The binder covered a mostly helical surface on a pyrroline-5-carboxylate reductase sequence from Sphingomonadaceae. A short proline- and glycine-containing loop led into a largely nonpolar helical stretch, and beside it ran a polar face, acidic at one end and basic at the other. The binder was an antibody Fv.

Target: MNFDDLLSLAQSAAKIVTASGLIPGAAPIVDAVNEIVDVVRRNVEQGKDVLAADQIEQLNTILDQVHARVLSVSDRLDKAAEAASKR

Starting binder: VH: QVQLQQSGTELKKPGASVKISCKATGYTLKNQYLEWIKQRPGHGLEWIGEIENLDGWTNYNENFKGKATFTANTSSNTVYMQLSSLTSEDSAVYYCARLNFALLGTYWGQGTLVTVSA VL: DIVMTQSQKFMSTSVGDRVSVTCKASQNVRRGLAWYQEKPGQSPKTLIYSASNRESGVPDRFTGSASGTDFTLTITNVQSEDLAEYFCQQLYMFKYTFGGGTKLEIK

A model of the two together, with the target as the first chain:
């Protein structure tokens, strides 16, 4: 994933979480996404257009950790909706 | 300097419950996940789950649902783990920790020994 | 569940040696891997996070590396204070799972 792809993904994730309001447990996720965006922004401002391969992999790991928690919330909501429909 | 300070050693009888505290001191007034970890001799380390320290959101290891319950007290910057219906299998050292998430550093509590015996 | 396997339960070495502690993940965990040191009578201490990043205050003789799902903690110029048990943990997906540990003994 290149610089522009990472920045676009991080900005989209930040906007979605922020627009959703205060989802339970979301504050560390929002903070993490903002930190990723800041790292990418600083590198772009320094004229860098490619992150090192290990930096990209670390950022992708962080995004996976964020995504896993978002999926956990989504899974709980799906299970609650399924339980309600069976009643 | 961030520190996680846990409550002291607990000696309990089977069937009782125990509540272990984990207080963050230093500069830790920030939303973060605190992890609970069980260490039993011969069984290595086992992740029990996590709690978000300010809003109380939890994620549990399925194997500990019904055994462990996490709560948070934001005014004292303290999280708690309660273990219910204690058996000898619950005798262990229990750690609270902030493990790696995003670019944040890690911190481990000193551990709390729980011994369950008749 | 992601199983973390440390196939070497015990290792013996001498001061000044180079040793490698290995950890294999049952599926891709990207760089979501940490290494911990537990000395006798002490709580665990983080050595490496994100597969290869040294925690603050950890000597540079401790190095983390990764190849696919194979992770390695390398200790160069082993010192007597490195007598400990070493654990890996994946932090990629719930539930976070630990390796079984490797006890390093120093002759």
């Amino acid at each position: 994933m290149n610089f522009d792809d990472l920045l676009s993904l991080a900005q989209s994730a930040a906007k979605i979480v922020t627009a959703s309001g205060l989802i339970p447990g979301a504050a560390p996720i929002v903070d993490a996404v903002n930190e990723i965006v800041d790292v990418v922004r600083r590198n772009v401002e320094q004229g860098k257009d490619v992150l090192a391969a290990d930096q990209i992999e670390q950022l992708n790991t962080i995004l996976d950790q964020v995504h896993a928690r978002v999926l956990s919330v989504s899974d709980r909501l799906d299970k609650a909706a399924e339980a309600a429909s069976k009643r | 300097q961030v520190q996680l300070q846990q409550s002291g050693t607990e000696l309990k009888k089977p069937g009782a419950s125990v509540k272990i505290s984990c207080k963050a001191t230093g500069y830790t007034l920030k939303n973060q996940y605190l992890e609970w970890i069980k260490q039993r001799p011969g069984h290595g380390l086992e992740w029990i789950g996590e709690i978000e320290n300010l809003d109380g959101w939890t994620n549990y290891n399925e194997n500990f649902k019904g055994k462990a319950t996490f709560t948070a007290n934001t005014s004292s910057n303290t999280v708690y783990m309660q273990l219910s219906s204690l058996t000898s299998e619950d005798s262990a050292v229990y750690y609270c920790a902030r493990l790696n998430f995003a670019l944040l550093g890690t911190y481990w509590g000193q551990g709390t020994l729980v011994t369950v015996s008749a | 569940d992601i199983v973390m396997t440390q196939s070497q339960k015990f290792m013996s070495t001498s001061v000044g040696d180079r040793v490698s502690v290995t950890c294999k993940a049952s599926q891709n965990v990207r760089r979501g891997l940490a290494w911990y040191q537990e000395k006798p009578g002490q709580s665990p201490k983080t050595l490496i996070y994100s597969a290869s990043n040294r925690e603050s205050g950890v000597p540079d003789r401790f190095t983390g590396s990764a190849s696919g799902t194979d992770f390695t903690l390398t200790i160069t110029n082993v010192q007597s204070e490195d007598l400990a048990e070493y654990f890996c943990q994946q932090l990629y997906m719930f539930k976070y799972t630990f390796g079984g540990g490797t006890k390093l003994e120093i002759k």

H: and L: mark heavy- and light-chain residues, and unprefixed residues belong to the target. Numbering is sequential along each chain and follows no antibody scheme. All structures and binding effects here were computed, and would need confirming by experiment.

At the start, the heavy chain covered P24, G25 and P28 and reached R76. The light chain lay along E57 to Q65, and both chains met at R69.

## Trial 1

Under H:K30→T / H:Y33→F / L:G32→L, predicted binding was far worse than for the starting design. H:Y33 had hydrogen-bonded to the G25 backbone and packed against P28 and R69, whereas the other two positions only grazed the target. Phenylalanine lacks the hydroxyl, and leucine needs more room than glycine. Either might have mattered, but the variant could not be placed reliably on the target.

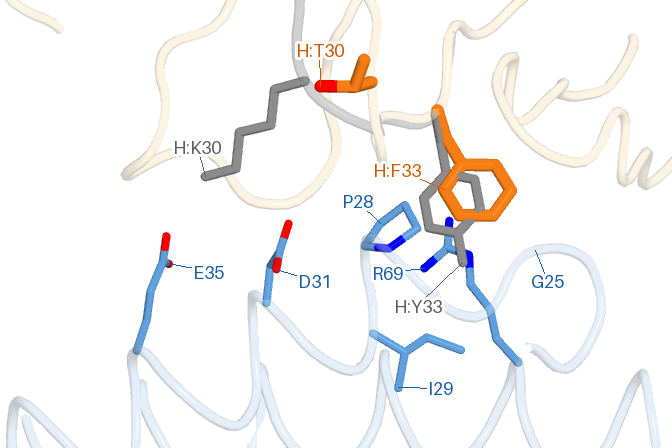
H:Y33→F and H:K30→T are overlaid on the earlier pose near G25, P28, D31 and R69, with old side chains gray, new ones orange and target residues blue. These views use one predicted model apiece and draw its polar contacts as dashes; the description keeps to bonds found in a majority of the models.

## Trial 2

Applied to the starting design, H:T58→L / L:Y92→P was predicted to be detrimental to binding. H:L58 kept the hydrogen bond to R76, which used the binder's backbone. L:P92 gave up the tyrosine's packing on D64, while L:R30 lost its salt bridge to E57 and L:R31 its backbone bond to T61. Proline may have disturbed the neighboring light-chain loops.

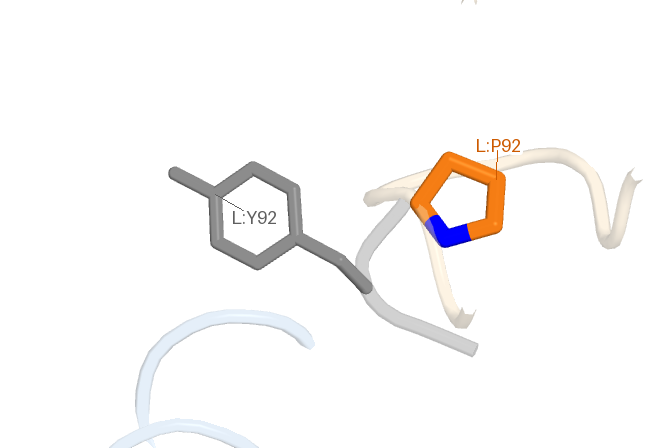
L:Y92→P is shown with the old binder overlaid on the new pose.

## Trial 3

In terms of predicted binding, H:N59→E / L:S52→H was an improvement over the starting design. H:N59 had only brushed S72 and R76, but glutamate, longer and negatively charged, hydrogen-bonded to S72 and formed a salt bridge with R76. L:H52 made a hydrogen bond to D54 where serine had no lasting contact, and L:S50 gained one to Q58. Both replacements plausibly helped, and both were carried forward in the best design so far.

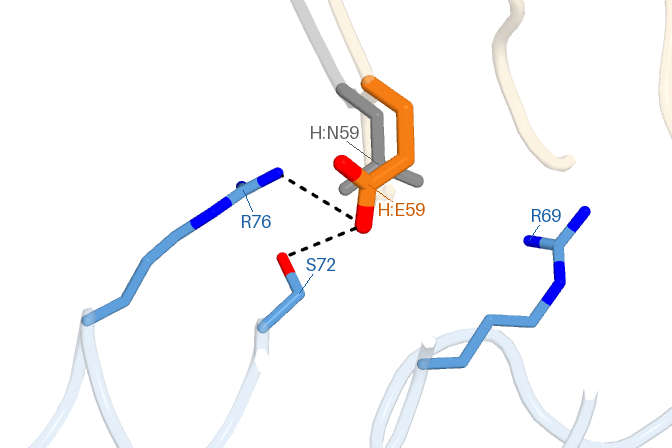
H:N59→E is shown beside R69, S72 and R76.

## Trial 4

With H:K30→F / H:N31→D / H:Y33→G in place, the target was predicted to be engaged worse than by the best design so far. Glycine abandoned the tyrosine's hydrogen bonds to G25 and R69 and its packing around P28 and I29. H:N31 had rested on A27 and P28, but aspartate put a negative charge near the target's D31, suggesting repulsion as well. Neither H:K30 nor H:F30 held a contact.

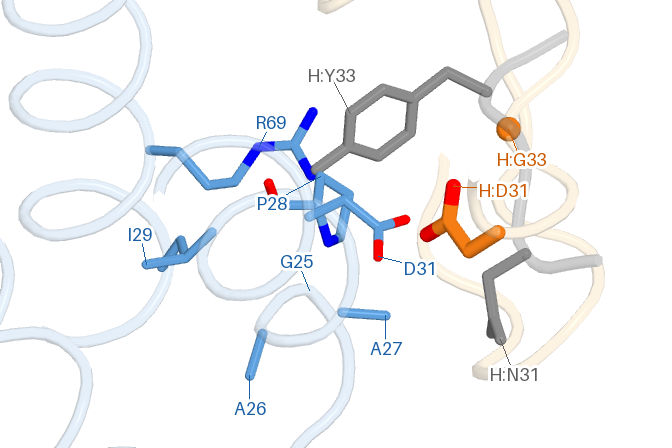
H:Y33→G and H:N31→D are shown near G25, A27, P28, D31 and R69.

## Trial 5

For the modelled complex, H:K30→H / H:Y33→M / L:R30→N was a strongly affinity-reducing change. No dependable pose emerged. Methionine lacks the ring and hydroxyl of H:Y33, and neutral asparagine cannot reproduce the salt bridges from L:R30 to E57 and D64. Two well-connected residues went at once, so their contributions could not be separated.

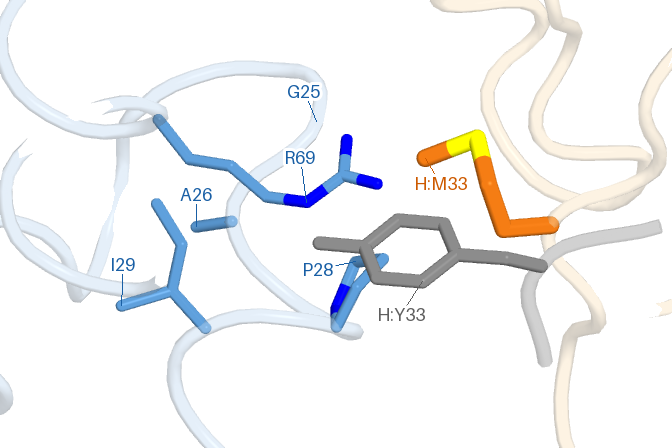
H:Y33→M is shown with G25, P28, I29 and R69.

## Trial 6

Variant H:Y33→W / H:F101→L / L:Y49→S behaved in the predictions as a severely compromised binder. Tryptophan preserved the bond to G25 and much of the packing, but lost the I29 contact and the hydrogen bond to R69. H:F101 had spanned I29, A32 and I62, while the smaller leucine reached only A32. L:S49 lost a light touch on Q58, and the L:S50 bond to that residue vanished. Thinner coverage of the nonpolar patch was one likely cost.

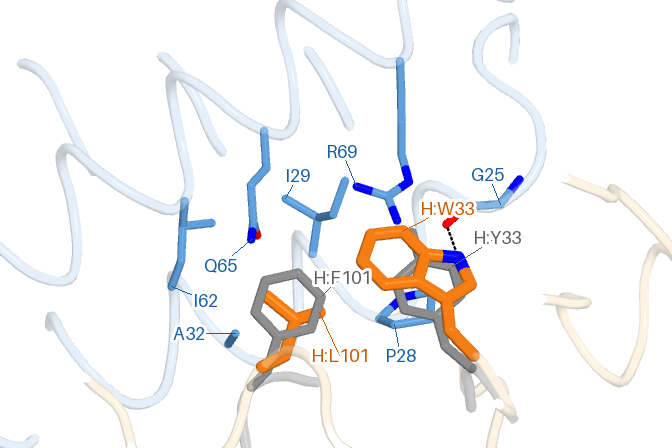
H:Y33→W and H:F101→L are shown among G25, P28, I29, A32, I62 and R69.

## Trial 7

Under H:W57→R / L:Y96→Q, computed binding was much worse, and the binder's placement was uncertain. H:W57 had laid its broad ring across P24, G25, V73 and R76, and L:Y96 had hydrogen-bonded to R69. Arginine would bring a positive charge beside R76, and the shorter glutamine might not reach R69.

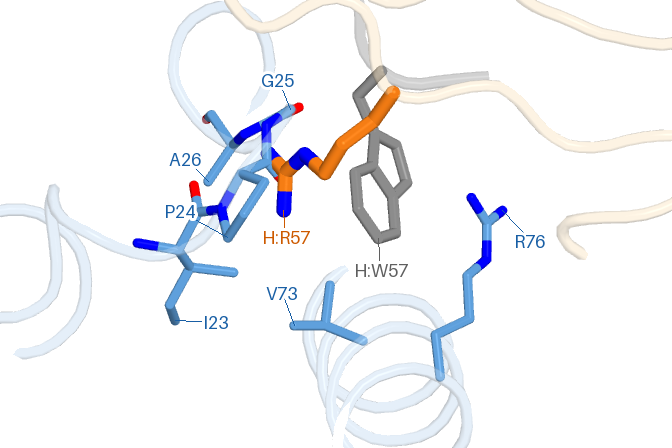
H:W57→R is overlaid on the earlier pose near P24, G25, V73 and R76.

## Trial 8

Applied to the best design so far, H:Y33→L / L:R31→N / L:F94→Y was predicted to be highly detrimental to binding. Leucine could not supply the side-chain hydrogen bonds of H:Y33. Asparagine removed the charge that paired L:R31 with D54, and tyrosine added a hydroxyl to a ring that had packed on R69. Without a trustworthy pose, the cause stayed unresolved.

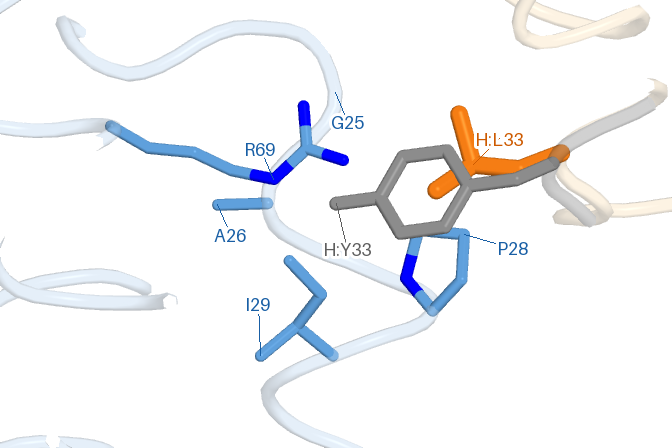
H:Y33→L is shown near G25, P28, I29 and R69.

## Trial 9

In terms of predicted binding, H:E59→S / L:R30→K / L:Y92→Q was a step backward. Serine hydrogen-bonded to R76 but could not form the glutamate's salt bridge. L:Q92 left T61 and D64 for A68, and L:K30 retained none of the arginine's contacts despite keeping its charge. Arginine's longer reach and flat, multiply hydrogen-bonding tip may matter here, although the pose also shifted.

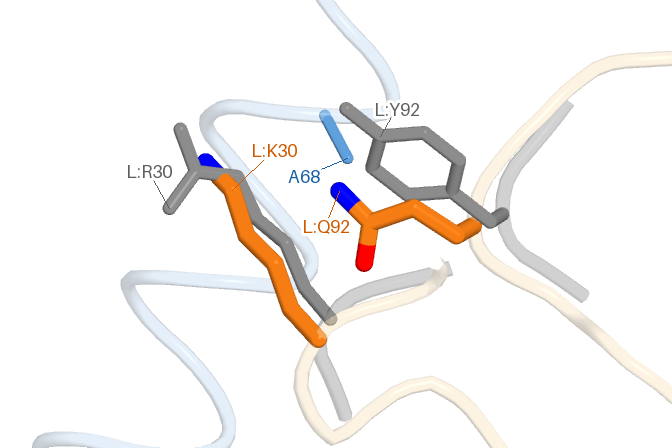
L:R30→K and L:Y92→Q are shown with A68, the old binder overlaid on the new pose.

## Trial 10

With H:E52→D / H:E59→N / L:F94→L in place, modelled engagement of the target was worse than for the best design so far. All three side chains became smaller. H:D52 lost the packing on G25 and P28, H:N59 lost the bonds to S72 and R76, and L:L94 only skimmed R69. H:W57 also lost P24 and V73. Similar chemistry apparently did not make up for lost reach.

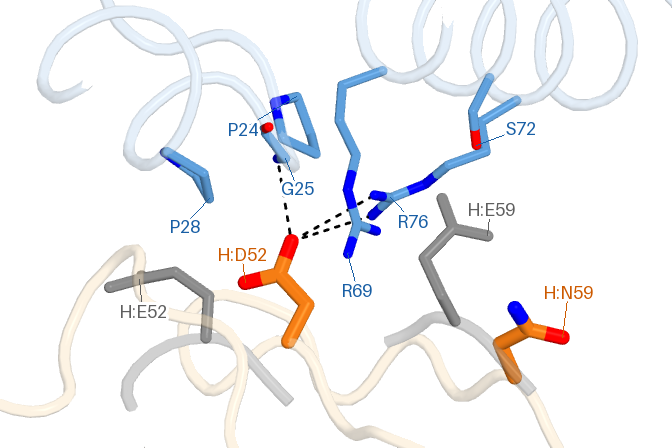
H:E52→D and H:E59→N are shown near G25, P28, S72 and R76.

## Trial 11

For the modelled complex, H:Y33→W / H:L103→N was an affinity-reducing change. This time tryptophan bonded to the P24 backbone instead of G25 and packed only on R69. H:N103 made just glancing contact with E35, where leucine had packed, and H:D55 lost its bond to G25. The larger ring may have unsettled the fit around the target's loop.

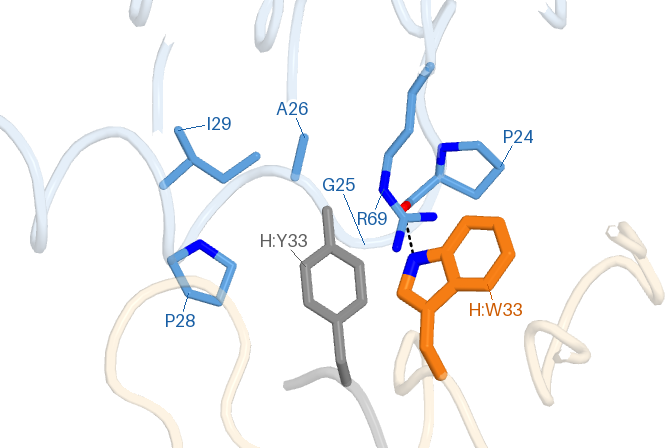
H:Y33→W is shown beside P24, G25, P28 and R69.

## Trial 12

Variant H:L103→H / L:R31→N / L:Y92→R behaved in the predictions as an improved binder. L:R92 turned the tyrosine's hydrogen bond to D64 into a salt bridge, joining L:R30 at that carboxylate. L:N31 gave up the D54 salt bridge but still packed on E57 and Q58 and hydrogen-bonded to T61. H:H103 made little contact, though its neighbors H:A102 and H:L104 now engaged Q58.

These gains apparently outweighed the loss of the L:R30 salt bridge to E57 and the approach of H:K65 to the like-charged K79. All three replacements were carried forward. The result also suggested that L:R31→N alone did not explain trial 8.

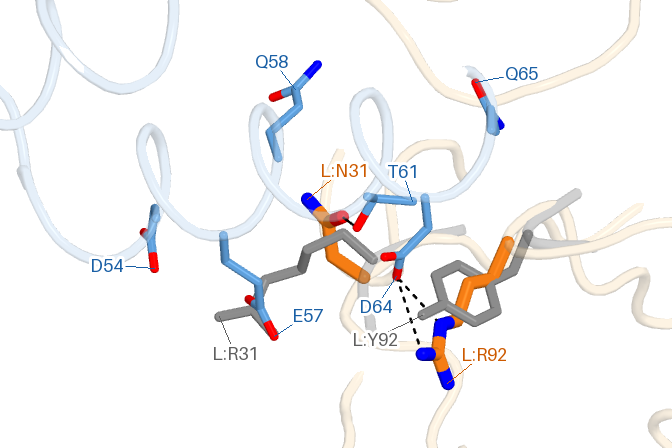
L:R31→N and L:Y92→R are shown along D54, E57, Q58, T61 and D64.

## Trial 13

Under H:L104→T / L:R30→Y, predicted binding was far worse than for the new best design so far. The smaller threonine lost the leucine's packing on Q58 and T61. Uncharged tyrosine only brushed D5 and D64, where arginine had paired with D64 and lain along E57, N60 and T61. The pose shifted, perhaps because both replacements loosened the hold on the same helix.

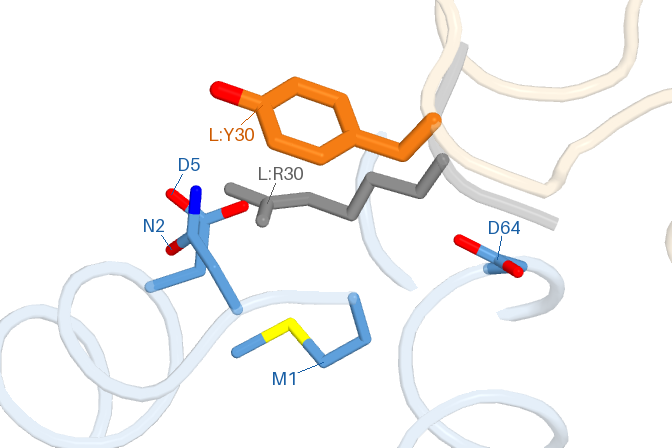
L:R30→Y is shown near D5 and D64, with the old binder overlaid on the new pose.

## Trial 14

Applied to the best design so far, L:N31→H / L:G32→N was predicted to be very detrimental to binding. L:H31 hydrogen-bonded to E57 but lost Q58 and T61. L:N32 bonded to D64, whereas glycine had only grazed T61. Elsewhere, H:A102 lost its backbone bond to Q58. The contacts did not readily explain so large a drop, though crowding at the glycine's position was possible.

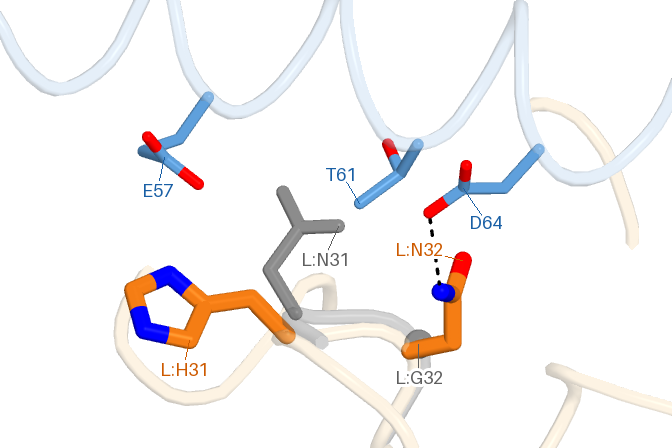
L:N31→H and L:G32→N are shown with E57, T61 and D64, the old binder overlaid on the new pose.

## Trial 15

In terms of predicted binding, H:L104→E / L:L91→P was a large step backward. Glutamate lost the leucine's packing on Q58 and T61, and its charge was probably ill-suited to this acidic region. L:P91 lost the backbone hydrogen bond to Q65, possibly because proline restricts the loop's shape. Neither new residue stayed in contact with the target.

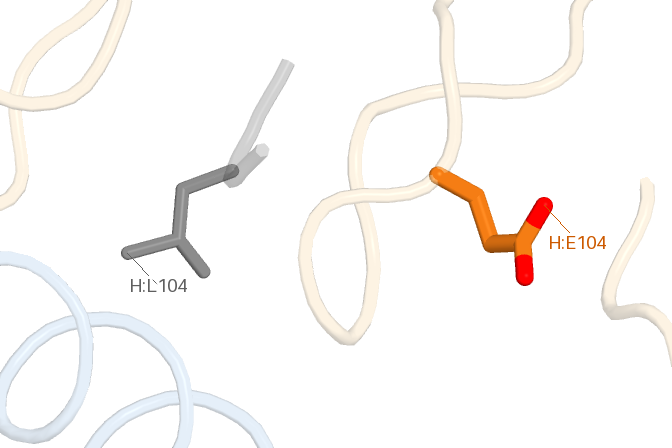
H:L104→E is shown with the old binder overlaid on the new pose.

## The resulting design

The best design overall came from trial 12 and carried H:N59→E / H:L103→H / L:R31→N / L:S52→H / L:Y92→R. Its predicted binding was far better than that of the start, with moderate confidence in the modelled interface.

Final binder: VH: QVQLQQSGTELKKPGASVKISCKATGYTLKNQYLEWIKQRPGHGLEWIGEIENLDGWTEYNENFKGKATFTANTSSNTVYMQLSSLTSEDSAVYYCARLNFAHLGTYWGQGTLVTVSA VL: DIVMTQSQKFMSTSVGDRVSVTCKASQNVRNGLAWYQEKPGQSPKTLIYSAHNRESGVPDRFTGSASGTDFTLTITNVQSEDLAEYFCQQLRMFKYTFGGGTKLEIK

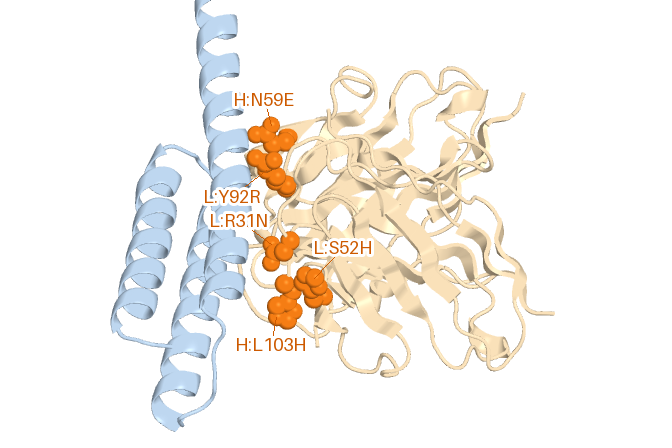
The whole final complex is shown with the target pale blue, the binder pale orange and side chains that differ from the start as orange spheres.

## What the predictions favored

Every trial combined replacements, so preferences at single positions remained inferences. Over the loop and nonpolar patch, the predictions favored aromatics: H:Y33 bonding to G25 and packing on P28, H:W57 on P24 and V73, and H:F101 on I29. Every variant that replaced H:Y33 fared worse, even with another aromatic.

On the polar face, they favored long side chains of complementary charge. H:E50 paired with R69, supported by L:F94 and L:Y96, and H:E59 paired with R76. L:R30 and L:R92 shared D64. Around Q58 and T61, the favored combination was nonpolar H:L104 with hydrogen-bonding L:N31.

The predictions argued against shortening these side chains, placing an acid at H:31 or H:104, enlarging L:G32, or putting proline at L:91 or L:92.